The binder covered a mostly helical face of an acyl carrier protein from Bacillales, where valines and a methionine formed a hydrophobic patch edged by polar and charged side chains. All structures and binding effects described here were computed, and however reasonable they seem, none was measured.

The target's sequence: MTQTHVLTPNFESFASAVAERLNLDAEKIQPDAFWVRDVGVSSVDIVKVVMLIRQKFGVKVPTTAAGKIKTVQDAFQLLEGAFA

The starting design, a helical minibinder of 73 residues: DSSDIDYAIIEHILKILDEIEKKFPGFEEIFEAIMNALVSVAKKALKKGAKVKKIKKALKKLKKKILKKLKKQ

The two are predicted to dock like this:
Amino acid sequence: MTQTHVLTPNFESFASAVAERLNLDAEKIQPDAFWVRDVGVSSVDIVKVVMLIRQKFGVKVPTTAAGKIKTVQDAFQLLEGAFA
Amino acid sequence: DSSDIDYAIIEHILKILDEIEKKFPGFEEIFEAIMNALVSVAKKALKKGAKVKKIKKALKKLKKKILKKLKKQ
């Protein structure tokens, strides 16, 4: 009965994939969490997030966008925006 | 701000990965190992307080070693 107009990557699947790639507890991957301050990864680990988006989800995030990724939501929006 | 320094290193690693991907079609099978090695070198150097130029030099050495290894295939 549930209507499905749009098929987009959901946050849960993104967060699960990030947790696997970075070997983290998925509970730490919250939309408003800062990668370094809150999730507790090194800033260089943003490389792994960018490459996950590019390779697993097929979205060509430009290298210049990496500097704009501060929160988990920032990264998810780059992914989501490609499917909008 | 220390985030600007880290971004320069992030950008450099991504460019190295892009170069390797372009040159070697089998990159996907070994991608995680190469990415982890580059990130590990950068993390260790940053922890020691190395400057951006020194970190880029270490990453370039590792890139060269990786390319040499892949070329022998």

From the binder's first helix, I10, I13, L14 and L17 lay across the target's V44, V47, V50 and M51, while M35, V39 and A42 joined them from the second helix. At the edges, binder D18 formed a salt bridge with target R54, and binder K43 another with target D45. This design served as the initial reference, the best design so far, on which each variant was built and against which it was judged. Swaps always name binder residues.

Y7T/F31M was favored by the calculation and became the reference. The tyrosine had rested on the target's A66 and G67, whereas the smaller threonine reached only G67. The phenylalanine had leaned on target M51 and Q55, while methionine merely grazed Q55. Binder I10 also lost target V44. Contacts thus shrank, and they do not explain the gain, though one of the rings may have fitted awkwardly.

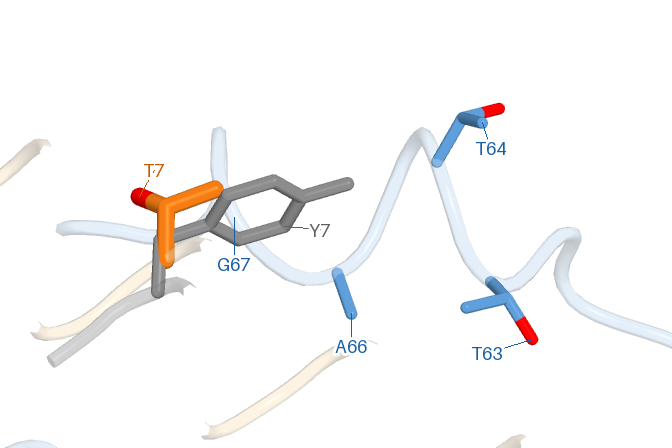
Y7T beside target A66 and G67, with the old side chain in gray, the new one in orange and target residues in blue. Here and below, any dashes link polar atoms that lie close in one sampled model; the text goes by what most predictions agree on, which may be fewer bonds.

D6S/L17A/E32Q/M35F was predicted to weaken binding greatly. Serine preserved the hydrogen bond to target S43, and glutamine settled against target R21. However, alanine 17 lost leucine's contact with target M51, and phenylalanine 35 touched only M51, where the flexible methionine had also reached target V47 and K48. Poorer coverage of the hydrophobic patch was a likely cause, although no single swap could be blamed.

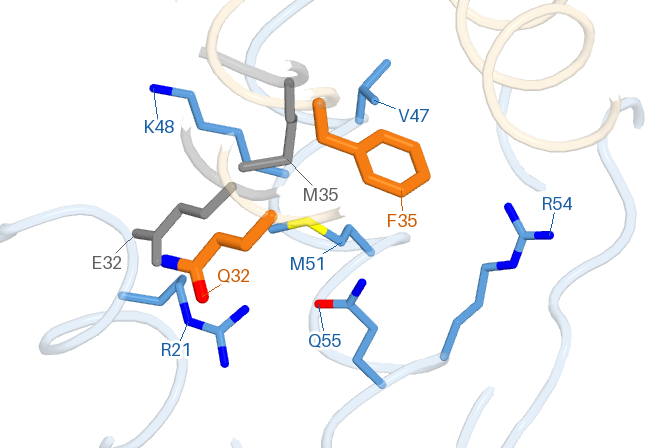
M35F and E32Q with target R21, V47, K48 and M51.

The calculation strongly disfavored K15L/D18E/M35F/N36D. It could not place this variant reliably, so the new contacts were unknown. The swaps altered both the salt bridge partner of target R54 and the methionine spanning target V47, K48 and M51. The recurrence of M35F suggested, without proving, that a rigid ring suited that spot poorly.

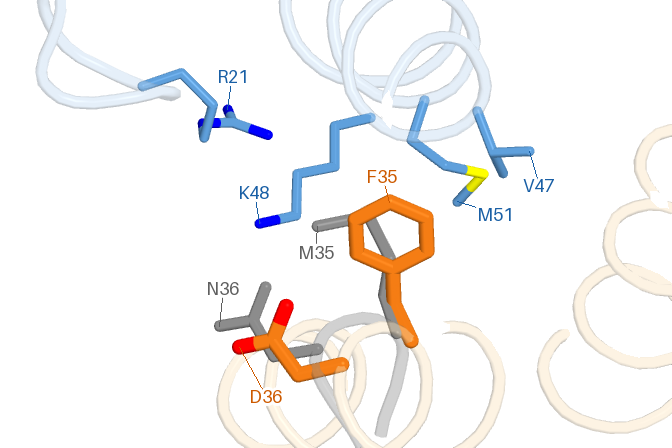
M35F and N36D near target R21, V47, K48 and M51.

For D6S/I10W/N36D/K43S, the prediction was much weaker binding, with no trustworthy arrangement of the complex. In the reference, binder I10 sat on target V47, and binder K43 paired with target D45. Tryptophan may have been too bulky for the former site, and serine could not supply the charge for the latter.

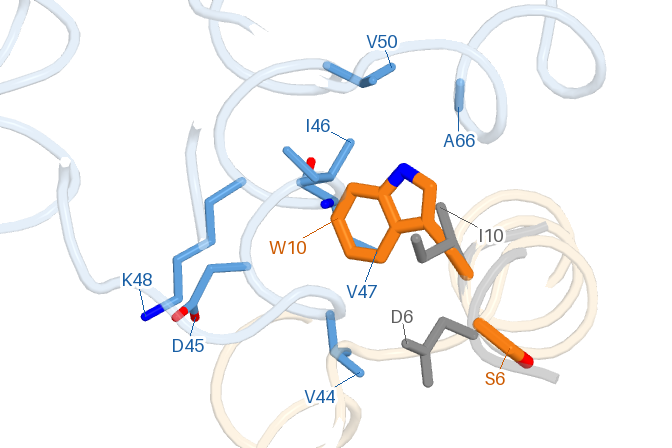
I10W and D6S, superposed on the reference pose, with target V44, I46, V47 and A66.

K15G/E21Q left predicted binding essentially unchanged and was not kept. The lysine had only brushed target T63, and glycine made no lasting contact. Neither glutamate nor glutamine at position 21 engaged the target steadily, so there was probably little to lose.

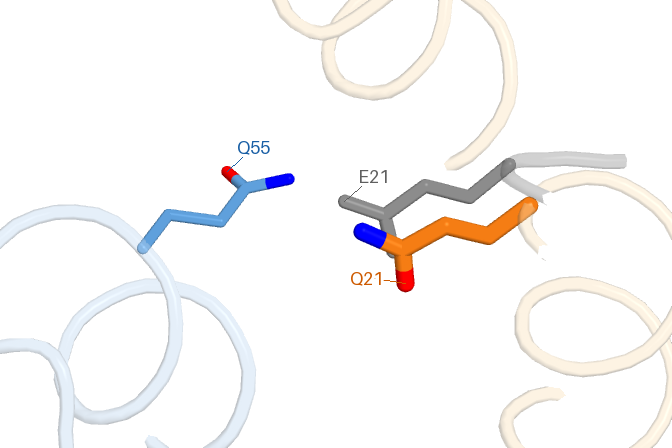
E21Q with target Q55.

E11I/E32F was neither favored nor disfavored by the calculation. Isoleucine lay against target T63 as glutamate had, and phenylalanine made fuller contact with target R21. An aromatic ring can lie well along an arginine, but this pair of swaps brought no net benefit, and the reference stood.

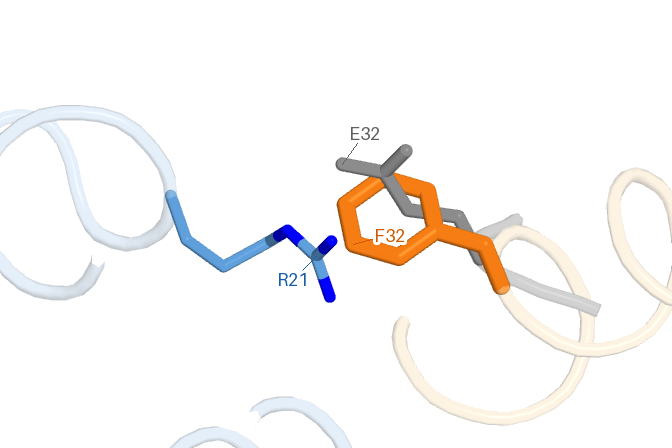
E32F with target R21.

With N36D/K63A, computed binding stayed about level, and neither swap was retained. Asparagine 36 had skimmed target K48, whereas aspartate formed a salt bridge with target R21. Binder position 63, on the third helix, had no steady contact either way, and binder I10 regained target V44. Exposed salt bridges often yield little because both charges must shed water, which may have applied here.

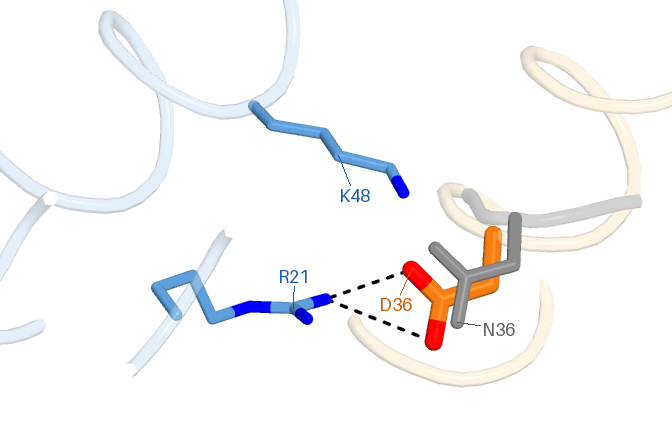
N36D with target R21 and K48.

I10M/E11R was predicted to weaken binding. Methionine reached beyond target V47 to I46 and A66, and arginine maintained the contact with target T63. Elsewhere, binder T7 lost target G67, while binder K43 met target V44 and moved away from target K48. The longer side chains may have shifted the binder's seating, but the contacts gave no clear explanation. Touching more of the target did not guarantee a better design.

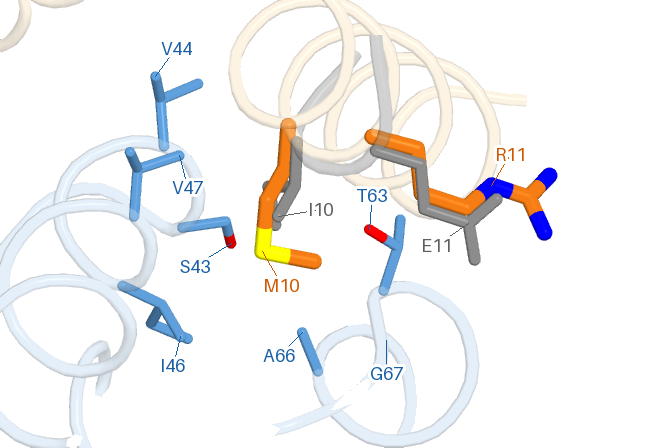
I10M and E11R with target I46, V47, T63 and A66.

D6N/I10V/L17I/M35A made no appreciable difference to predicted binding, so the reference remained. The conservative swaps preserved their roles: asparagine hydrogen-bonded to target S43, valine covered target V47 and added A66, and isoleucine stayed on target M51. Alanine 35 scarcely reached the patch and binder L14 lost target M51, though binder I9 picked up target V44. A small residue at position 35 was therefore tolerated, at least in this company.

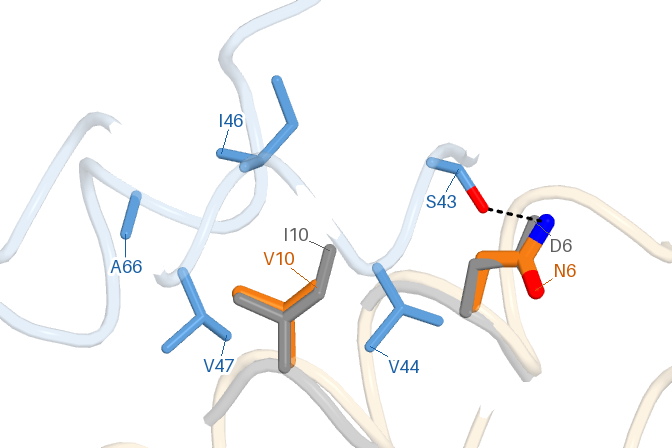
I10V and D6N with target S43, V47 and A66.

E11I/D18T/V39D/K43L was heavily disfavored by the calculation, which found no dependable binding position. The swaps removed the charges that had paired with target R54 and D45, and put an aspartate where valine had covered target V44 and V47. Burying a charge against hydrophobic side chains is usually costly. Those changes were likelier culprits than E11I, which had been tolerated earlier.

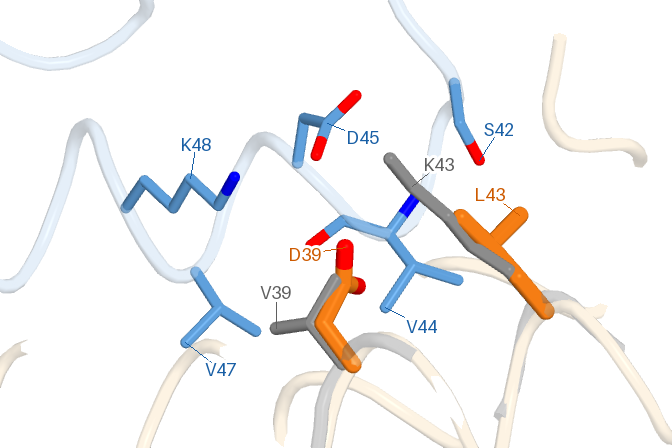
V39D and K43L, superposed on the reference pose, with target V44, D45, V47 and K48.

Binding was predicted to weaken sharply with E11D/D18Q/M31F/N36D. Glutamine 18 lost the salt bridge to target R54, and the restored phenylalanine 31 only grazed target Q55. Yet new polar contacts appeared: binder D11 hydrogen-bonded to target T63, binder D36 paired with target R21 and K48, and binder E21 took over target R54. Perhaps these could not replace the bridge from position 18, but that swap was not isolated.

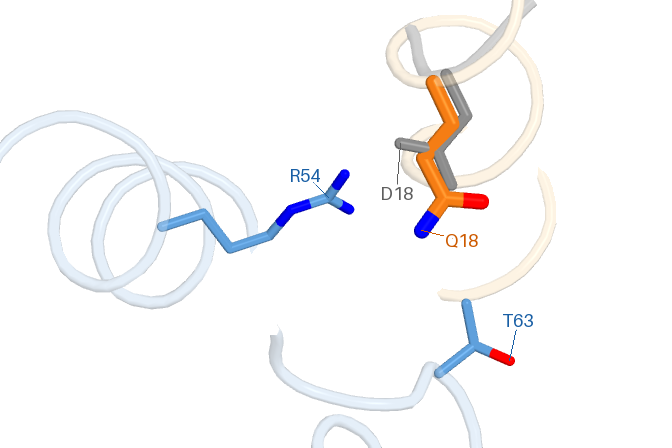
D18Q with target R54 and T63.

The calculation was indifferent to D6A/E32F, and the variant was set aside. Alanine gave up the hydrogen bond to target S43, while phenylalanine spread across target R21, M51 and Q55. Either a loss and a gain cancelled, or neither mattered much.

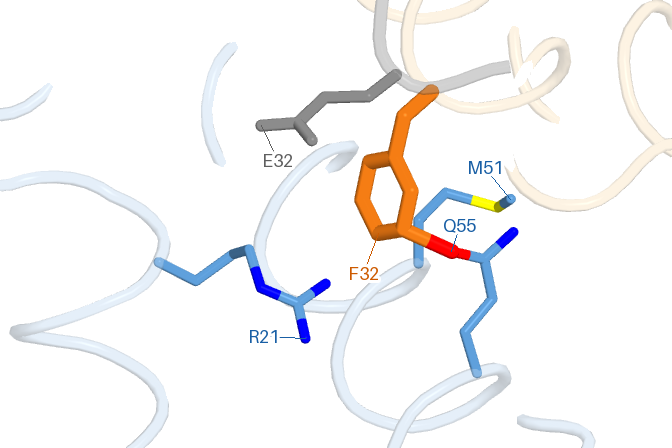
E32F with target R21, M51 and Q55.

D6A/K15N/E28A/E29D was predicted to strengthen binding, and all four swaps entered the reference. Alanine 6 again lacked the hydrogen bond to target S43, showing that bond to be dispensable in the model. Position 15 still only brushed target T63, and positions 28 and 29 had no steady contact before or after. Binder K43 now lay against target D45 as well as pairing with its charge. These small differences did not clearly account for the gain, though alanine's preference for helices may have helped.

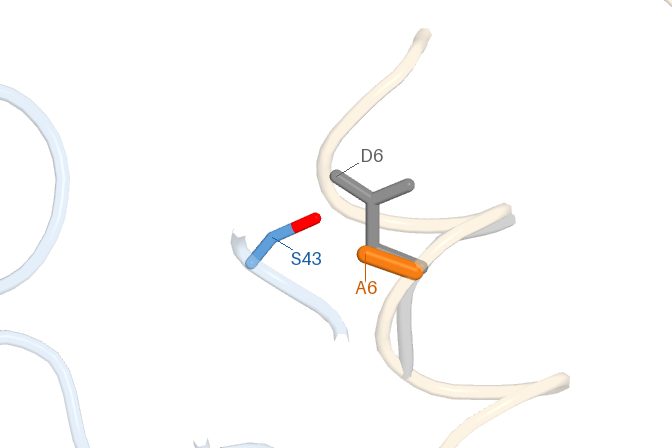
D6A with target S43.

E11K/I13S/L14S/M31R was strongly disfavored by the calculation and yielded no credible pose. Binder I13 had covered target V47, and binder L14 had spanned target V50, M51 and T63. Small, polar serines would probably leave that surface poorly covered. The added positive charges may also have been unwelcome on a face bearing the target's R54.

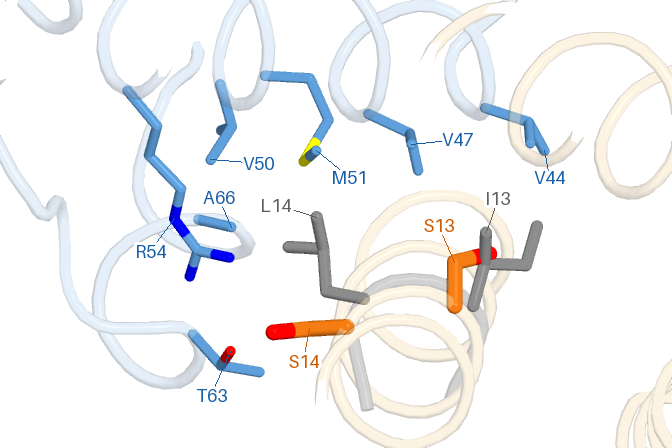
L14S and I13S, superposed on the reference pose, with target V47, V50, M51 and T63.

The calculation favored D1S/E21Q/E32L/K51T, which became the reference. Only position 32 made steady contact: its glutamate had by then formed a salt bridge with target R21, and leucine stayed against that arginine without the charge pairing. Leucine may have suited the arginine's hydrocarbon stem, but phenylalanine there had brought no gain, and the other swaps could have contributed.

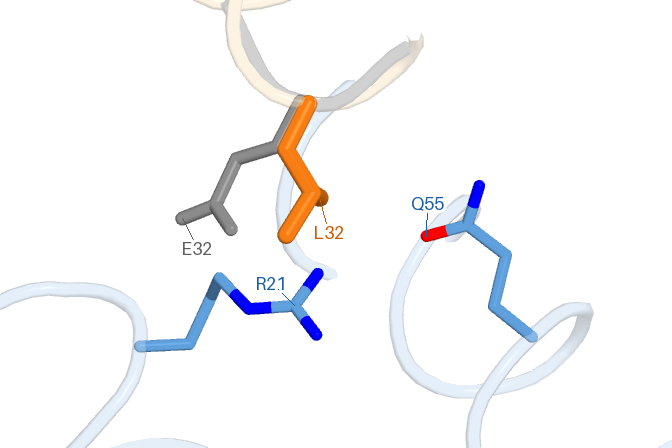
E32L with target R21 and Q55.

I10W/L32Y/N36Q/K43F was predicted to weaken binding severely, and the variant could not be positioned with confidence. Tryptophan replaced an isoleucine nestled against target I46 and V47, while phenylalanine removed the partner of target D45. As before, I10W came with the loss of binder K43, so crowding could not be separated from the missing salt bridge.

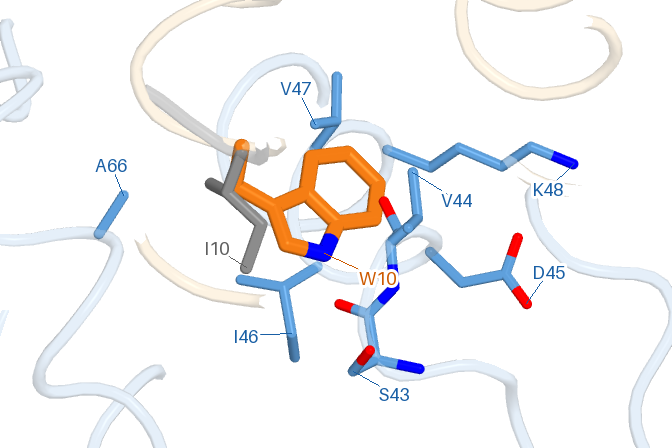
I10W, superposed on the reference pose, with target I46, V47 and A66.

A6R/I10K/N15F/M31L was disfavored by the calculation by a wide margin. Lysine 10 lost isoleucine's hold on target I46 and V47, and positions 6 and 15 lost their light contacts. Binder S3 and T7 also left target K70 and G67. Position 31, formerly near target Q55, now lay on target S43 and V47. The binder had evidently moved, plausibly to avoid burying the new lysine.

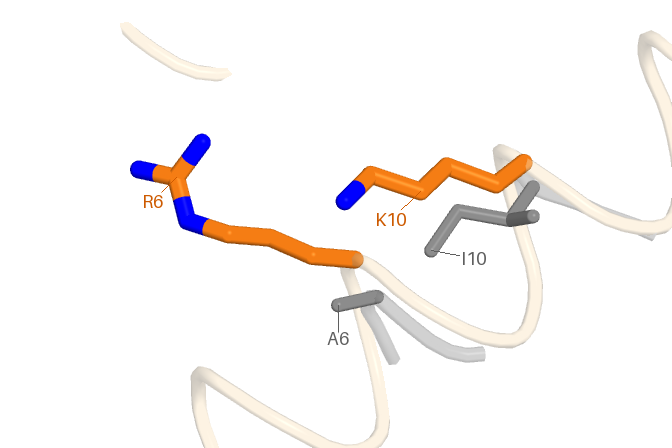
I10K and A6R, with the old binder superposed on the new pose.

The best design overall carried Y7T/F31M, D6A/K15N/E28A/E29D and D1S/E21Q/E32L/K51T. The calculation favored it greatly over the start and modelled its interface with confidence.

Its sequence: SSSDIATAIIEHILNILDEIQKKFPGFADIMLAIMNALVSVAKKALKKGATVKKIKKALKKLKKKILKKLKKQ

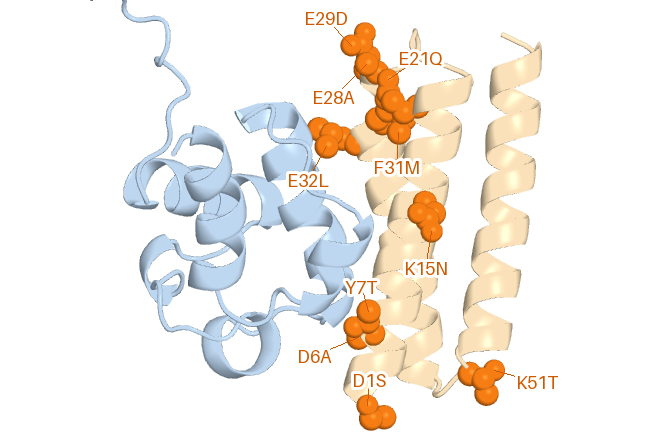
The whole final complex, with the target in pale blue, the binder in pale orange and side chains that differ from the start as orange spheres.

For this target, the predictions favored aliphatic side chains over its V44, I46, V47, V50 and M51, supplied by binder I9, I10, I13, L14, L17, M35, V39 and A42. Binder position 10 did best with a compact branched residue, isoleucine or valine, and position 35 accepted methionine or alanine. The predictions also favored keeping binder D18 opposite target R54 and binder K43 opposite target D45. Every variant that replaced either fared far worse, though always alongside other swaps.

The computed gains came from combined changes at the rim and away from the interface, including small residues at binder positions 6 and 7, methionine at 31 and leucine at 32. Extra salt bridges offered no evident advantage. With the caution that swaps were only tested in groups, the predictions argued against large rings at binder positions 10 and 35, charges at 10 and 39, and small or polar side chains at 13, 14 and 17.